Changing an antibody's contacts with a mussel cystatin

The target is a cystatin-A-like protein from Mytilus: MADIIIGGYEDEQRSDVEVQALVDNNPEMRTDVQRARHGIDPGHMTSLTYRRQIVAGTNFIVKVFTENNEYLLLFIFQSLPYTKEQPKLTSLRVTSAIETF

The starting antibody Fv has a heavy chain (HC) and a light chain (LC), each numbered sequentially: VH: QVQLVQSGSELKKPGASVKVSCKASEYTFTGSFINWVKQAPGQGFEWMGWIFTKNGVPTYAQGFTGRFVFSLDTSVSTAYLQISSLKAEDTATYYCANYDNSALEYWGQGTTVTVSS VL: DVVMTQTPPSLPVNPGEPASISCRSSQSLLAAFGNNRLHWYLQKPGQSPQLLIYKASNRASGVPDRFSGSGSGTDFTLKISWVEAEDVGVYFCSQSLGTTDTFGGGTKLEIK

Structure prediction before any mutation:
């Protein structure tokens, strides 16, 4: 990437079908979250809002609501499209309905 | 195809309350975002906020954080907008709309609330 | 809040002629995955709004292909390639960037 615009994350935005797919289309995402949650299976994760940061690829912070009625922030890295790599959970944090991030 | 059917129009006096219903038919209510939109007579639209149907947690736009309450009855697939302490400026048509794919895809027929002494 | 400026406010058109409506936002509406969070609605007389175009250029279900949307970032256009009598009404653009929606002031399309 010849020109990287290095800033903080963009402002929080409401989710969309493509952000939801970031969570849904990687079959390992749910398992990775379960592992990071010490075995607690999140079930289906409904993405509510997100922020992104353009790097060599894209970092996402996705706020999700789980089937356990919990709110999580998922930190996800998506590499550039030509790599054909799945999005990767890099960390997560428990949050609340009203907490801004 | 989603259909949203709203309760009938209402004539109210200042200081009264009104509760507008928005019933979703023909598909599962759960997991949707039901939005409320105000259109004052002869004017454009103001987004009032939304309610997430899976957890019943509302989000209100600035300016709609006081007298306005969104709620649900998931057993009948219905969202509600309640306005208390009605003022003349609340005279408007209120719409519910289903948020999908970043847009307000399906709209109710509207409920006109008229506040007059 | 993102301010939406819509022009013209009134648009008289003869049947069969093209029409063009402009919408400008105070900040870029380009979101993740190349999506512009800009939408177009039509409110026909006495009716509720209906979605015409979502994400700048995608026609909603059942919308005739004589309606098209274009633009990116801050400048967007709705075009009607051939106006019909049933197209009369008020056209609104909206943005869904961030956590709030805002709407343009509307364009009243009238048949001359």
């Amino acid at each position: 990437m010849a020109d990287i615009i290095i800033g903080g994350y963009e402002d929080e935005q409401r989710s969309d079908v493509e952000v939801q797919a970031l969570v849904d289309n990687n079959p390992e995402m749910r398992t990775d979250v379960q592992r990071a949650r010490h075995g607690i299976d999140p079930g289906h994760m409904t993405s509510l809002t997100y922020r992104r940061q353009i790097v060599a690829g894209t970092n996402f912070i996705v706020k999700v609501f789980t089937e356990n009625n919990e709110y999580l922030l998922l930190f996800i890295f998506q590499s550039l499209p030509y790599t054909k790599e799945q999005p990767k959970l890099t960390s997560l944090r428990v949050t609340s309905a009203i907490e801004t991030f | 195809q989603v259909q949203l059917v709203q309760s009938g129009s209402e004539l109210k006096k200042p200081g009264a309350s009104v509760k507008v219903s928005c019933k979703a038919s023909e598909y599962t209510f759960t997991g949707s975002f039901i939005n409320w939109v105000k259109q004052a007579p002869g004017q454009g639209f103001e987004w009032m906020g939304w309610i997430f149907t899976k957890n019943g947690v509302p989000t209100y736009a600035q300016g709609f954080t006081g007298r306005f309450v969104f709620s649900l009855d998931t057993s009948v697939s219905t969202a509600y907008l309640q306005i208390s302490s009605l003022k003349a400026e609340d005279t408007a048509t209120y719409y519910c709309a289903n948020y999908d794919n970043s847009a307000l895809e399906y709209w109710g027929q509207g409920t006109t609330v008229t506040v007059s002494s | 809040d993102v301010v939406m400026t819509q022009t013209p406010p009134s648009l008289p058109v003869n049947p069969g002629e093209p029409a063009s409506i402009s919408c400008r936002s105070s900040q870029s509406l380009l979101a993740a995955f190349g999506n512009n969070r800009l939408h177009w609605y039509l409110q026909k007389p006495g009716q509720s709004p209906q979605l015409l175009i979502y994400k700048a250029s995608n026609r909603a279900s059942g919308v005739p292909d004589r309606f098209s949307g274009s633009g990116s970032g801050t400048d967007f256009t709705l075009k009607i390639s051939w106006v019909e009598a049933e197209d009369v009404g008020v056209y609104f653009c909206s943005q869904s960037l961030g956590t709030t929606d805002t709407f343009g002031g509307g364009t009243k399309l009238e048949i001359k």

All structures and outcomes here are computed predictions, and none has been checked by experiment.

What happens with HC N55A + LC A31S? HC Asn55 rests against target Phe65 and hydrogen-bonds to target Tyr71, while LC Ala31 only grazes the target. The variant is predicted to bind worse. HC Ala55 keeps the Phe65 contact but loses the hydrogen bond, LC Ser31 makes no steady contact, and neighboring LC Ala32 loses its backbone bond to target Tyr50. Either loss could contribute.

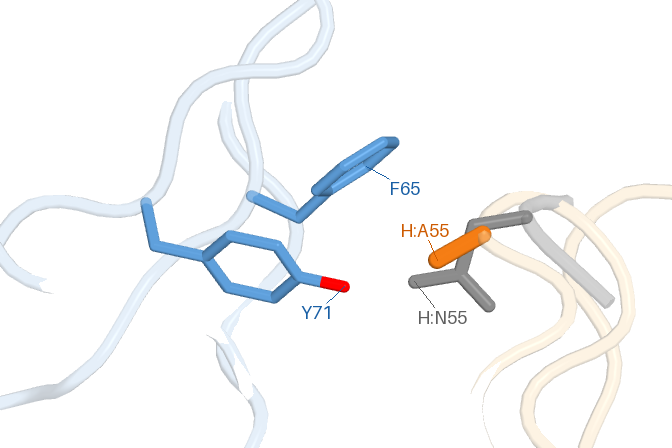
HC N55A, with the old side chain in gray, the new one in orange, and target Phe65 and Tyr71 in blue. The close-ups each come from a single predicted structure, whose polar contacts are dashed; some don't hold up in repeat predictions, and the text doesn't count them.

How does HC V57E + HC S102G fare? HC Val57 brushes target Tyr71 and Ala97, and HC Ser102 just reaches target Asp16. Predicted binding is about the same, so the starting design stays. HC Glu57 settles against Ala97, HC Gly102 has no lasting contact, and LC Arg37 loses a hydrogen bond to target Tyr50. These effects may be small or may cancel.

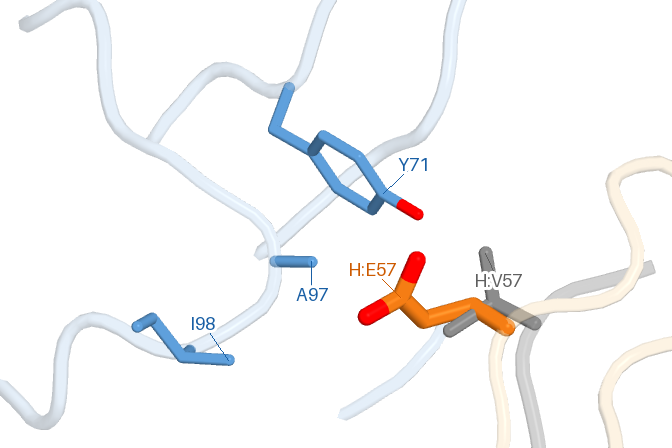
HC V57E beside target Tyr71, Ala97 and Ile98.

What about LC T99L, where the threonine lies against target Glu12? This change is predicted to improve binding and becomes part of the best design so far. Leucine touches the same residue, while LC Arg37 loses its bond to target Tyr50. A larger nonpolar side chain might bury more surface, but the contacts do not clearly explain the gain.

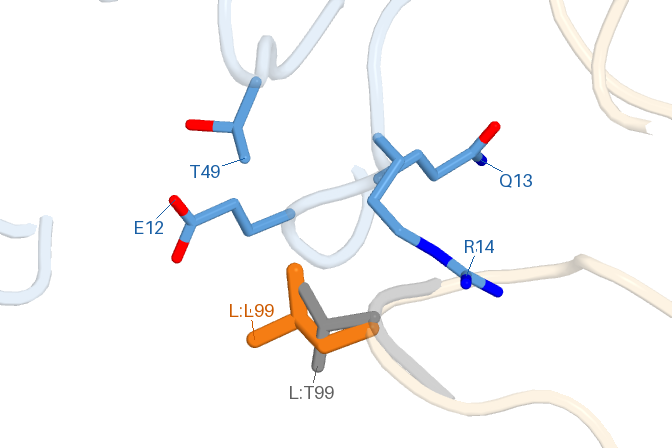
LC T99L with target Glu12, Gln13, Arg14 and Thr49.

What does HC Y99W + LC R37N do? HC Tyr99 now only skims target Arg14, whereas LC Arg37 hydrogen-bonds to that residue's backbone and forms a salt bridge with target Asp16. The pair is predicted to impair binding. Both replacements make only glancing contacts, and LC Lys55 loses its salt bridge to target Glu18. Asparagine lacks arginine's reach and charge, a plausible cause, though the tryptophan may contribute.

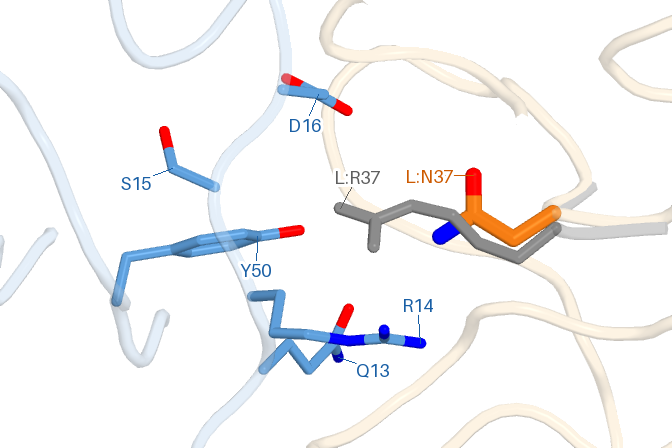
LC R37N with target Gln13, Arg14 and Asp16.

Does HC N101D make a difference, given that the asparagine hardly touches target Val17? The variant is predicted to bind about as well and is not kept. Aspartate presses against Val17 and hydrogen-bonds to its backbone, but also brings negative charge near target Asp16 and Glu18. Repulsion may offset the new bond.

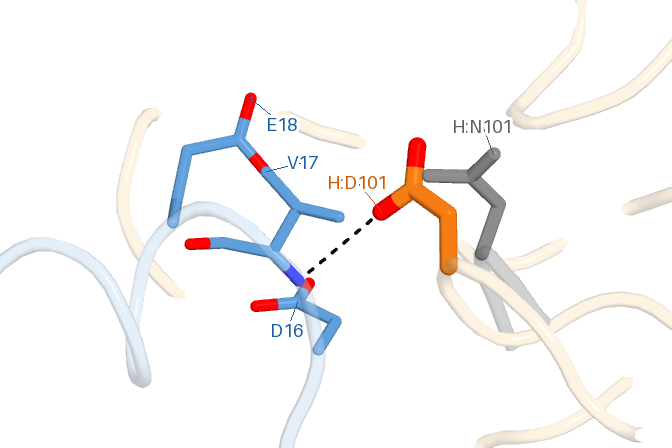
HC N101D near target Asp16, Val17 and Glu18.

What if HC N55M replaces the asparagine that touches target Phe65 and bonds to target Tyr71? The result is predicted to bind worse. Methionine contacts both rings without making the hydrogen bond, and HC Lys54 loses one to target Thr46. Since alanine also gave up the Tyr71 bond, this spot seems to prefer a polar partner.

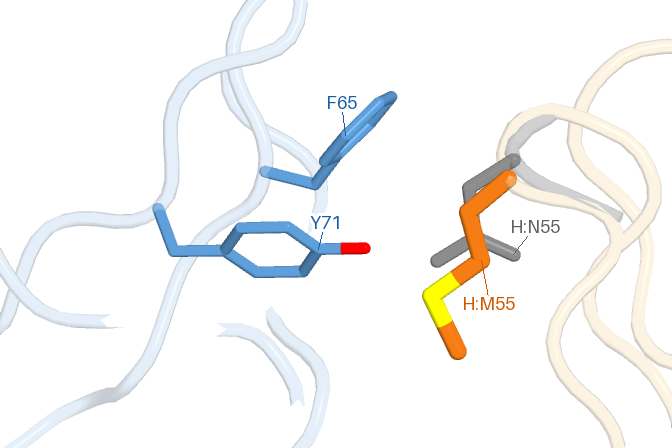
HC N55M beside target Phe65 and Tyr71.

How does LC A32H play out? The alanine nestles against target Tyr50 and Arg52, with its backbone hydrogen-bonded to Tyr50. Histidine is predicted to impair binding greatly. It touches both residues and bonds to Tyr50, but the original backbone bond is gone. Its bulk may displace a closely fitted loop, although the contacts alone do not explain so large a drop.

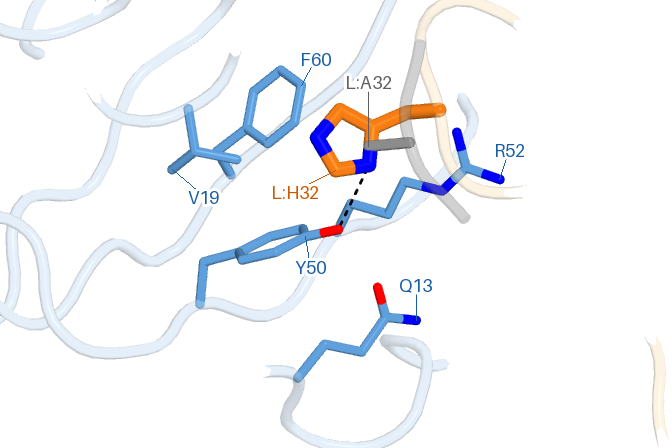
LC A32H with target Tyr50, Arg52 and Phe60.

And LC F33S, next door? The phenylalanine lies against target Glu18, Val19, Leu22 and Phe60. This variant is predicted to bind far worse. It cannot be placed reliably on the target, so its contacts are unknown. A small polar serine is probably a poor substitute for a ring covering a largely hydrophobic patch.

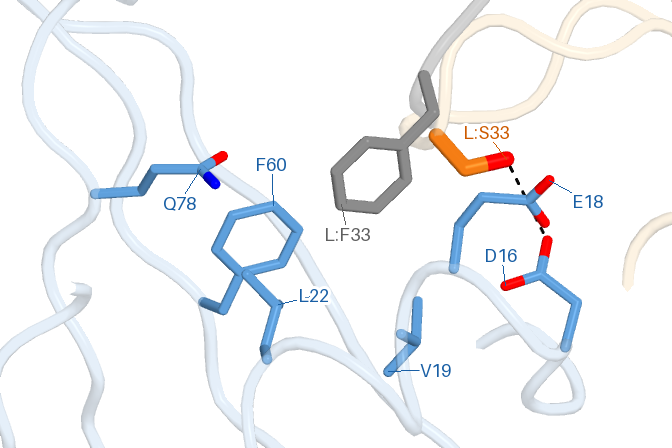
LC F33S with target Glu18, Val19, Leu22 and Phe60.

What comes of HC S102G + LC N35M + LC R37P? HC Ser102 grazes target Ser15 and Asp16, LC Asn35 hydrogen-bonds to target Glu18, and LC Arg37 holds target Arg14 and Asp16. Together the changes are predicted to impair binding. Glycine remains marginal, methionine leans on Asp16 without the Glu18 bond, and proline makes no steady contact. Lost polar interactions are a likely cause, though no single change is isolated.

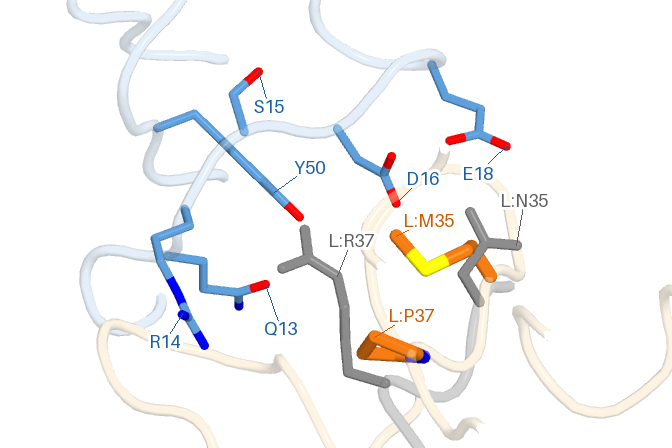
LC R37P + LC N35M near target Arg14, Asp16 and Glu18.

What is the effect of HC E105D + LC A31N? HC Glu105 has no regular target contact, and LC Ala31 lightly touches target Gln13, Tyr50 and Arg52. The variant is predicted to bind worse. HC Asp105 stays out of contact, and LC Asn31 gains a hydrogen bond to target Asp16. However, LC Phe33 loses target Leu22 and LC Arg37 loses its bond to target Arg14, suggesting that the new bond comes at its neighbors' expense.

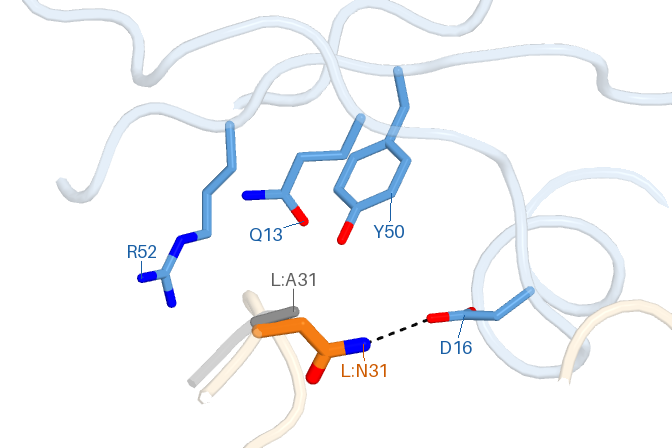
LC A31N among target Gln13, Asp16, Tyr50 and Arg52.

Where does HC Y99R + LC R37D + LC L99V lead? HC Tyr99 skims target Arg14, LC Arg37 pairs with target Asp16, and LC Leu99 rests on target Glu12. The combination is predicted to bind worse. Valine adds contacts, but the new arginine lies against positive Arg14 and the new aspartate sits near negative Asp16. Turning a salt bridge into a repulsion is probably part of the cost.

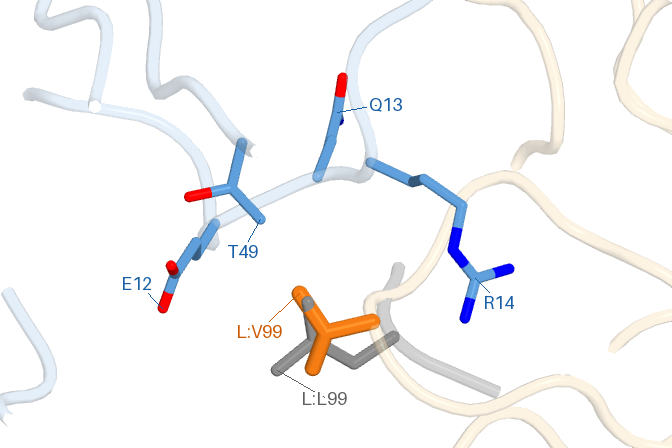
LC L99V with target Glu12, Gln13, Arg14 and Thr49.

What does LC R37S do alone, replacing the arginine that spans target Asp16 and the Arg14 backbone? It is predicted to impair binding. Serine makes no lasting contact, and although nearby bonds to Arg14 rearrange, they apparently do not compensate. This isolates the arginine's value and suggests its loss mattered in the earlier combinations.

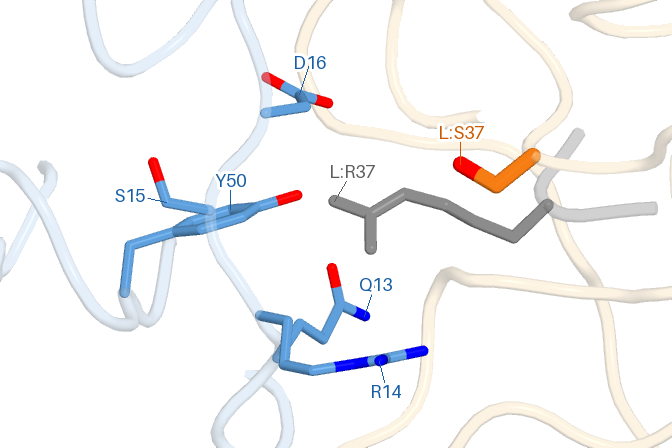
LC R37S with target Arg14, Asp16 and Tyr50.

How about HC Y99I + LC G98N + LC D101I? All three original residues meet target Arg14: HC Tyr99 faintly, LC Gly98 through backbone hydrogen bonds, and LC Asp101 through a salt bridge. The variant is predicted to bind far worse. HC Ile99 remains peripheral, LC Asn98 loses the backbone-to-backbone bond, and LC Ile101 touches Arg14 without balancing its charge. LC Ser96 and LC Thr100 also lose their bonds to Arg14, so the likely cause is a disrupted polar network.

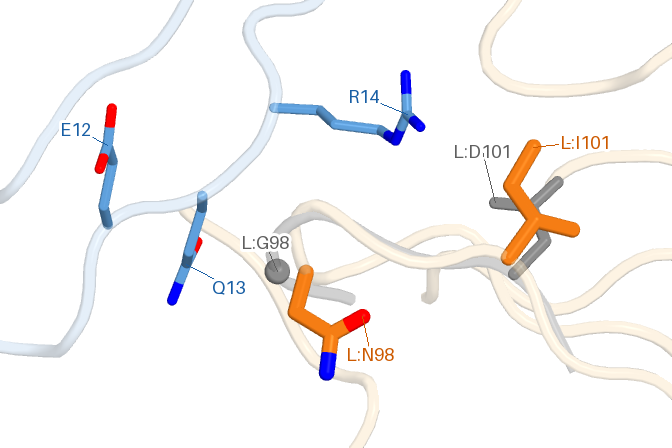
LC G98N + LC D101I with target Glu12, Gln13 and Arg14.

What follows from HC F33T + HC Y99R + HC N101D? HC Phe33 sits against target Leu48, while HC Tyr99 and HC Asn101 brush target Arg14 and Val17, respectively. The variant is predicted to bind better and becomes the best design so far. Threonine gives up Leu48, arginine lies near positive Arg14, and aspartate bonds to the Val17 backbone close to negative target Asp16. LC Asn35 and LC Lys55 also lose their links to target Glu18. These contacts do not explain the gain, but HC N101D alone was neutral, so the other changes probably play a part.

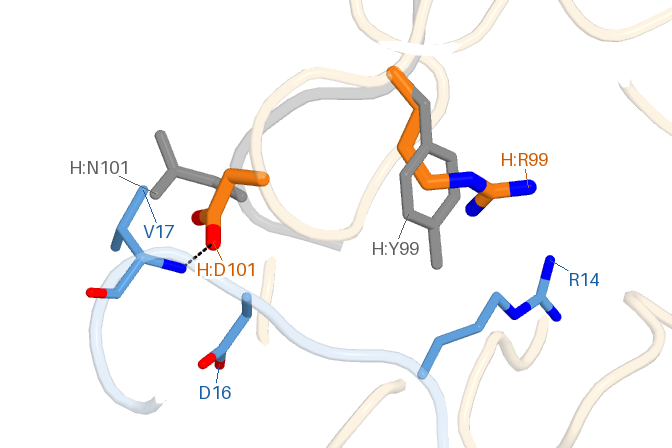
HC N101D + HC Y99R near target Arg14, Asp16 and Val17.

What does adding HC D100P + LC G98T bring? HC Asp100 has no steady contact, and LC Gly98 bonds to target Arg14 through its backbone. The pair is predicted to improve binding and is carried forward. Proline just reaches target Val17, and threonine keeps the backbone bond. LC Asn35 now bonds to target Asp16, while Arg14 gains contacts with HC Arg99 and LC Ser96 but loses one with LC Thr100. Both new residues restrict backbone motion, so either might help shape its loop.

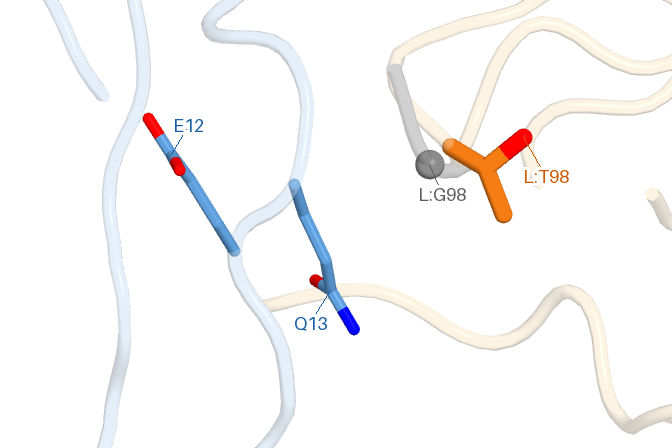
LC G98T beside target Glu12 and Gln13.

What happens with LC T98D, at the threonine whose backbone bonds to target Arg14? The change is predicted to impair binding severely. No dependable bound structure emerges, so any explanation is tentative. The added negative charge may be repelled by nearby target Asp11 and Glu12.

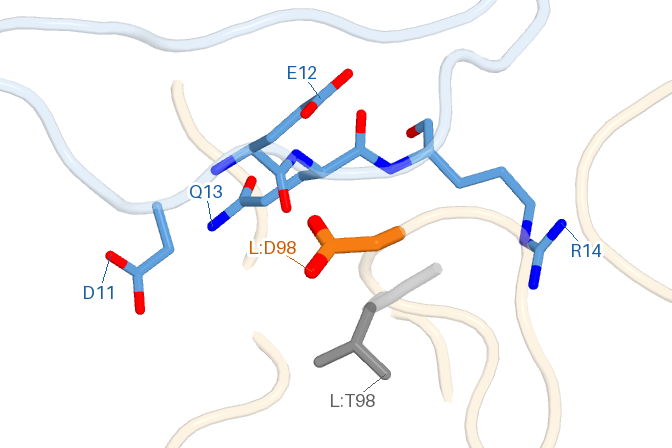
LC T98D, laid onto the earlier design's pose, with target Asp11, Glu12, Gln13 and Arg14.

The best design overall carries HC F33T + Y99R + D100P + N101D and LC G98T + T99L. It has a confidently modelled interface and is predicted to bind far better than the start.

Its sequence is: VH: QVQLVQSGSELKKPGASVKVSCKASEYTFTGSTINWVKQAPGQGFEWMGWIFTKNGVPTYAQGFTGRFVFSLDTSVSTAYLQISSLKAEDTATYYCANRPDSALEYWGQGTTVTVSS VL: DVVMTQTPPSLPVNPGEPASISCRSSQSLLAAFGNNRLHWYLQKPGQSPQLLIYKASNRASGVPDRFSGSGSGTDFTLKISWVEAEDVGVYFCSQSLTLTDTFGGGTKLEIK

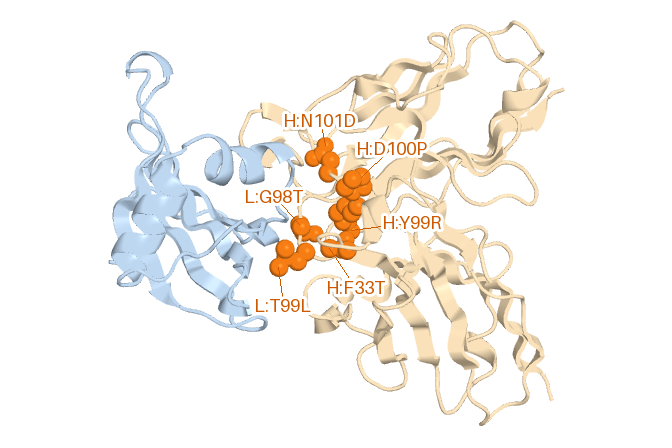
The final complex, with the target pale blue, the binder pale orange, and side chains that differ from the start as orange spheres.

The predictions favor a binder that surrounds target Arg14 and Asp16 with polar partners. Arg14 takes a negative charge from LC Asp101 and backbone hydrogen bonds from LC positions 96 to 99, where leucine is preferred to threonine at 99. Asp16 pairs with the long, positive side chains of LC Arg37 and LC Lys55. Alongside them, a small LC Ala32 fits against target Tyr50, and aromatic LC Phe33 covers target Val19, Leu22 and Phe60.

On the heavy chain, aromatic HC Phe52 covers target Thr46, Leu48 and Phe65, and polar HC Asn55 bonds to target Tyr71. The changes at HC 33 and 99 to 101, like LC Thr98, are supported only in their combinations. The predictions argue against removing the LC Arg37 or LC Asp101 salt bridges, putting bulk at LC 32, a small polar residue at LC 33 or an acid at LC 98, and trading the hydrogen bond at HC 55 for nonpolar contact.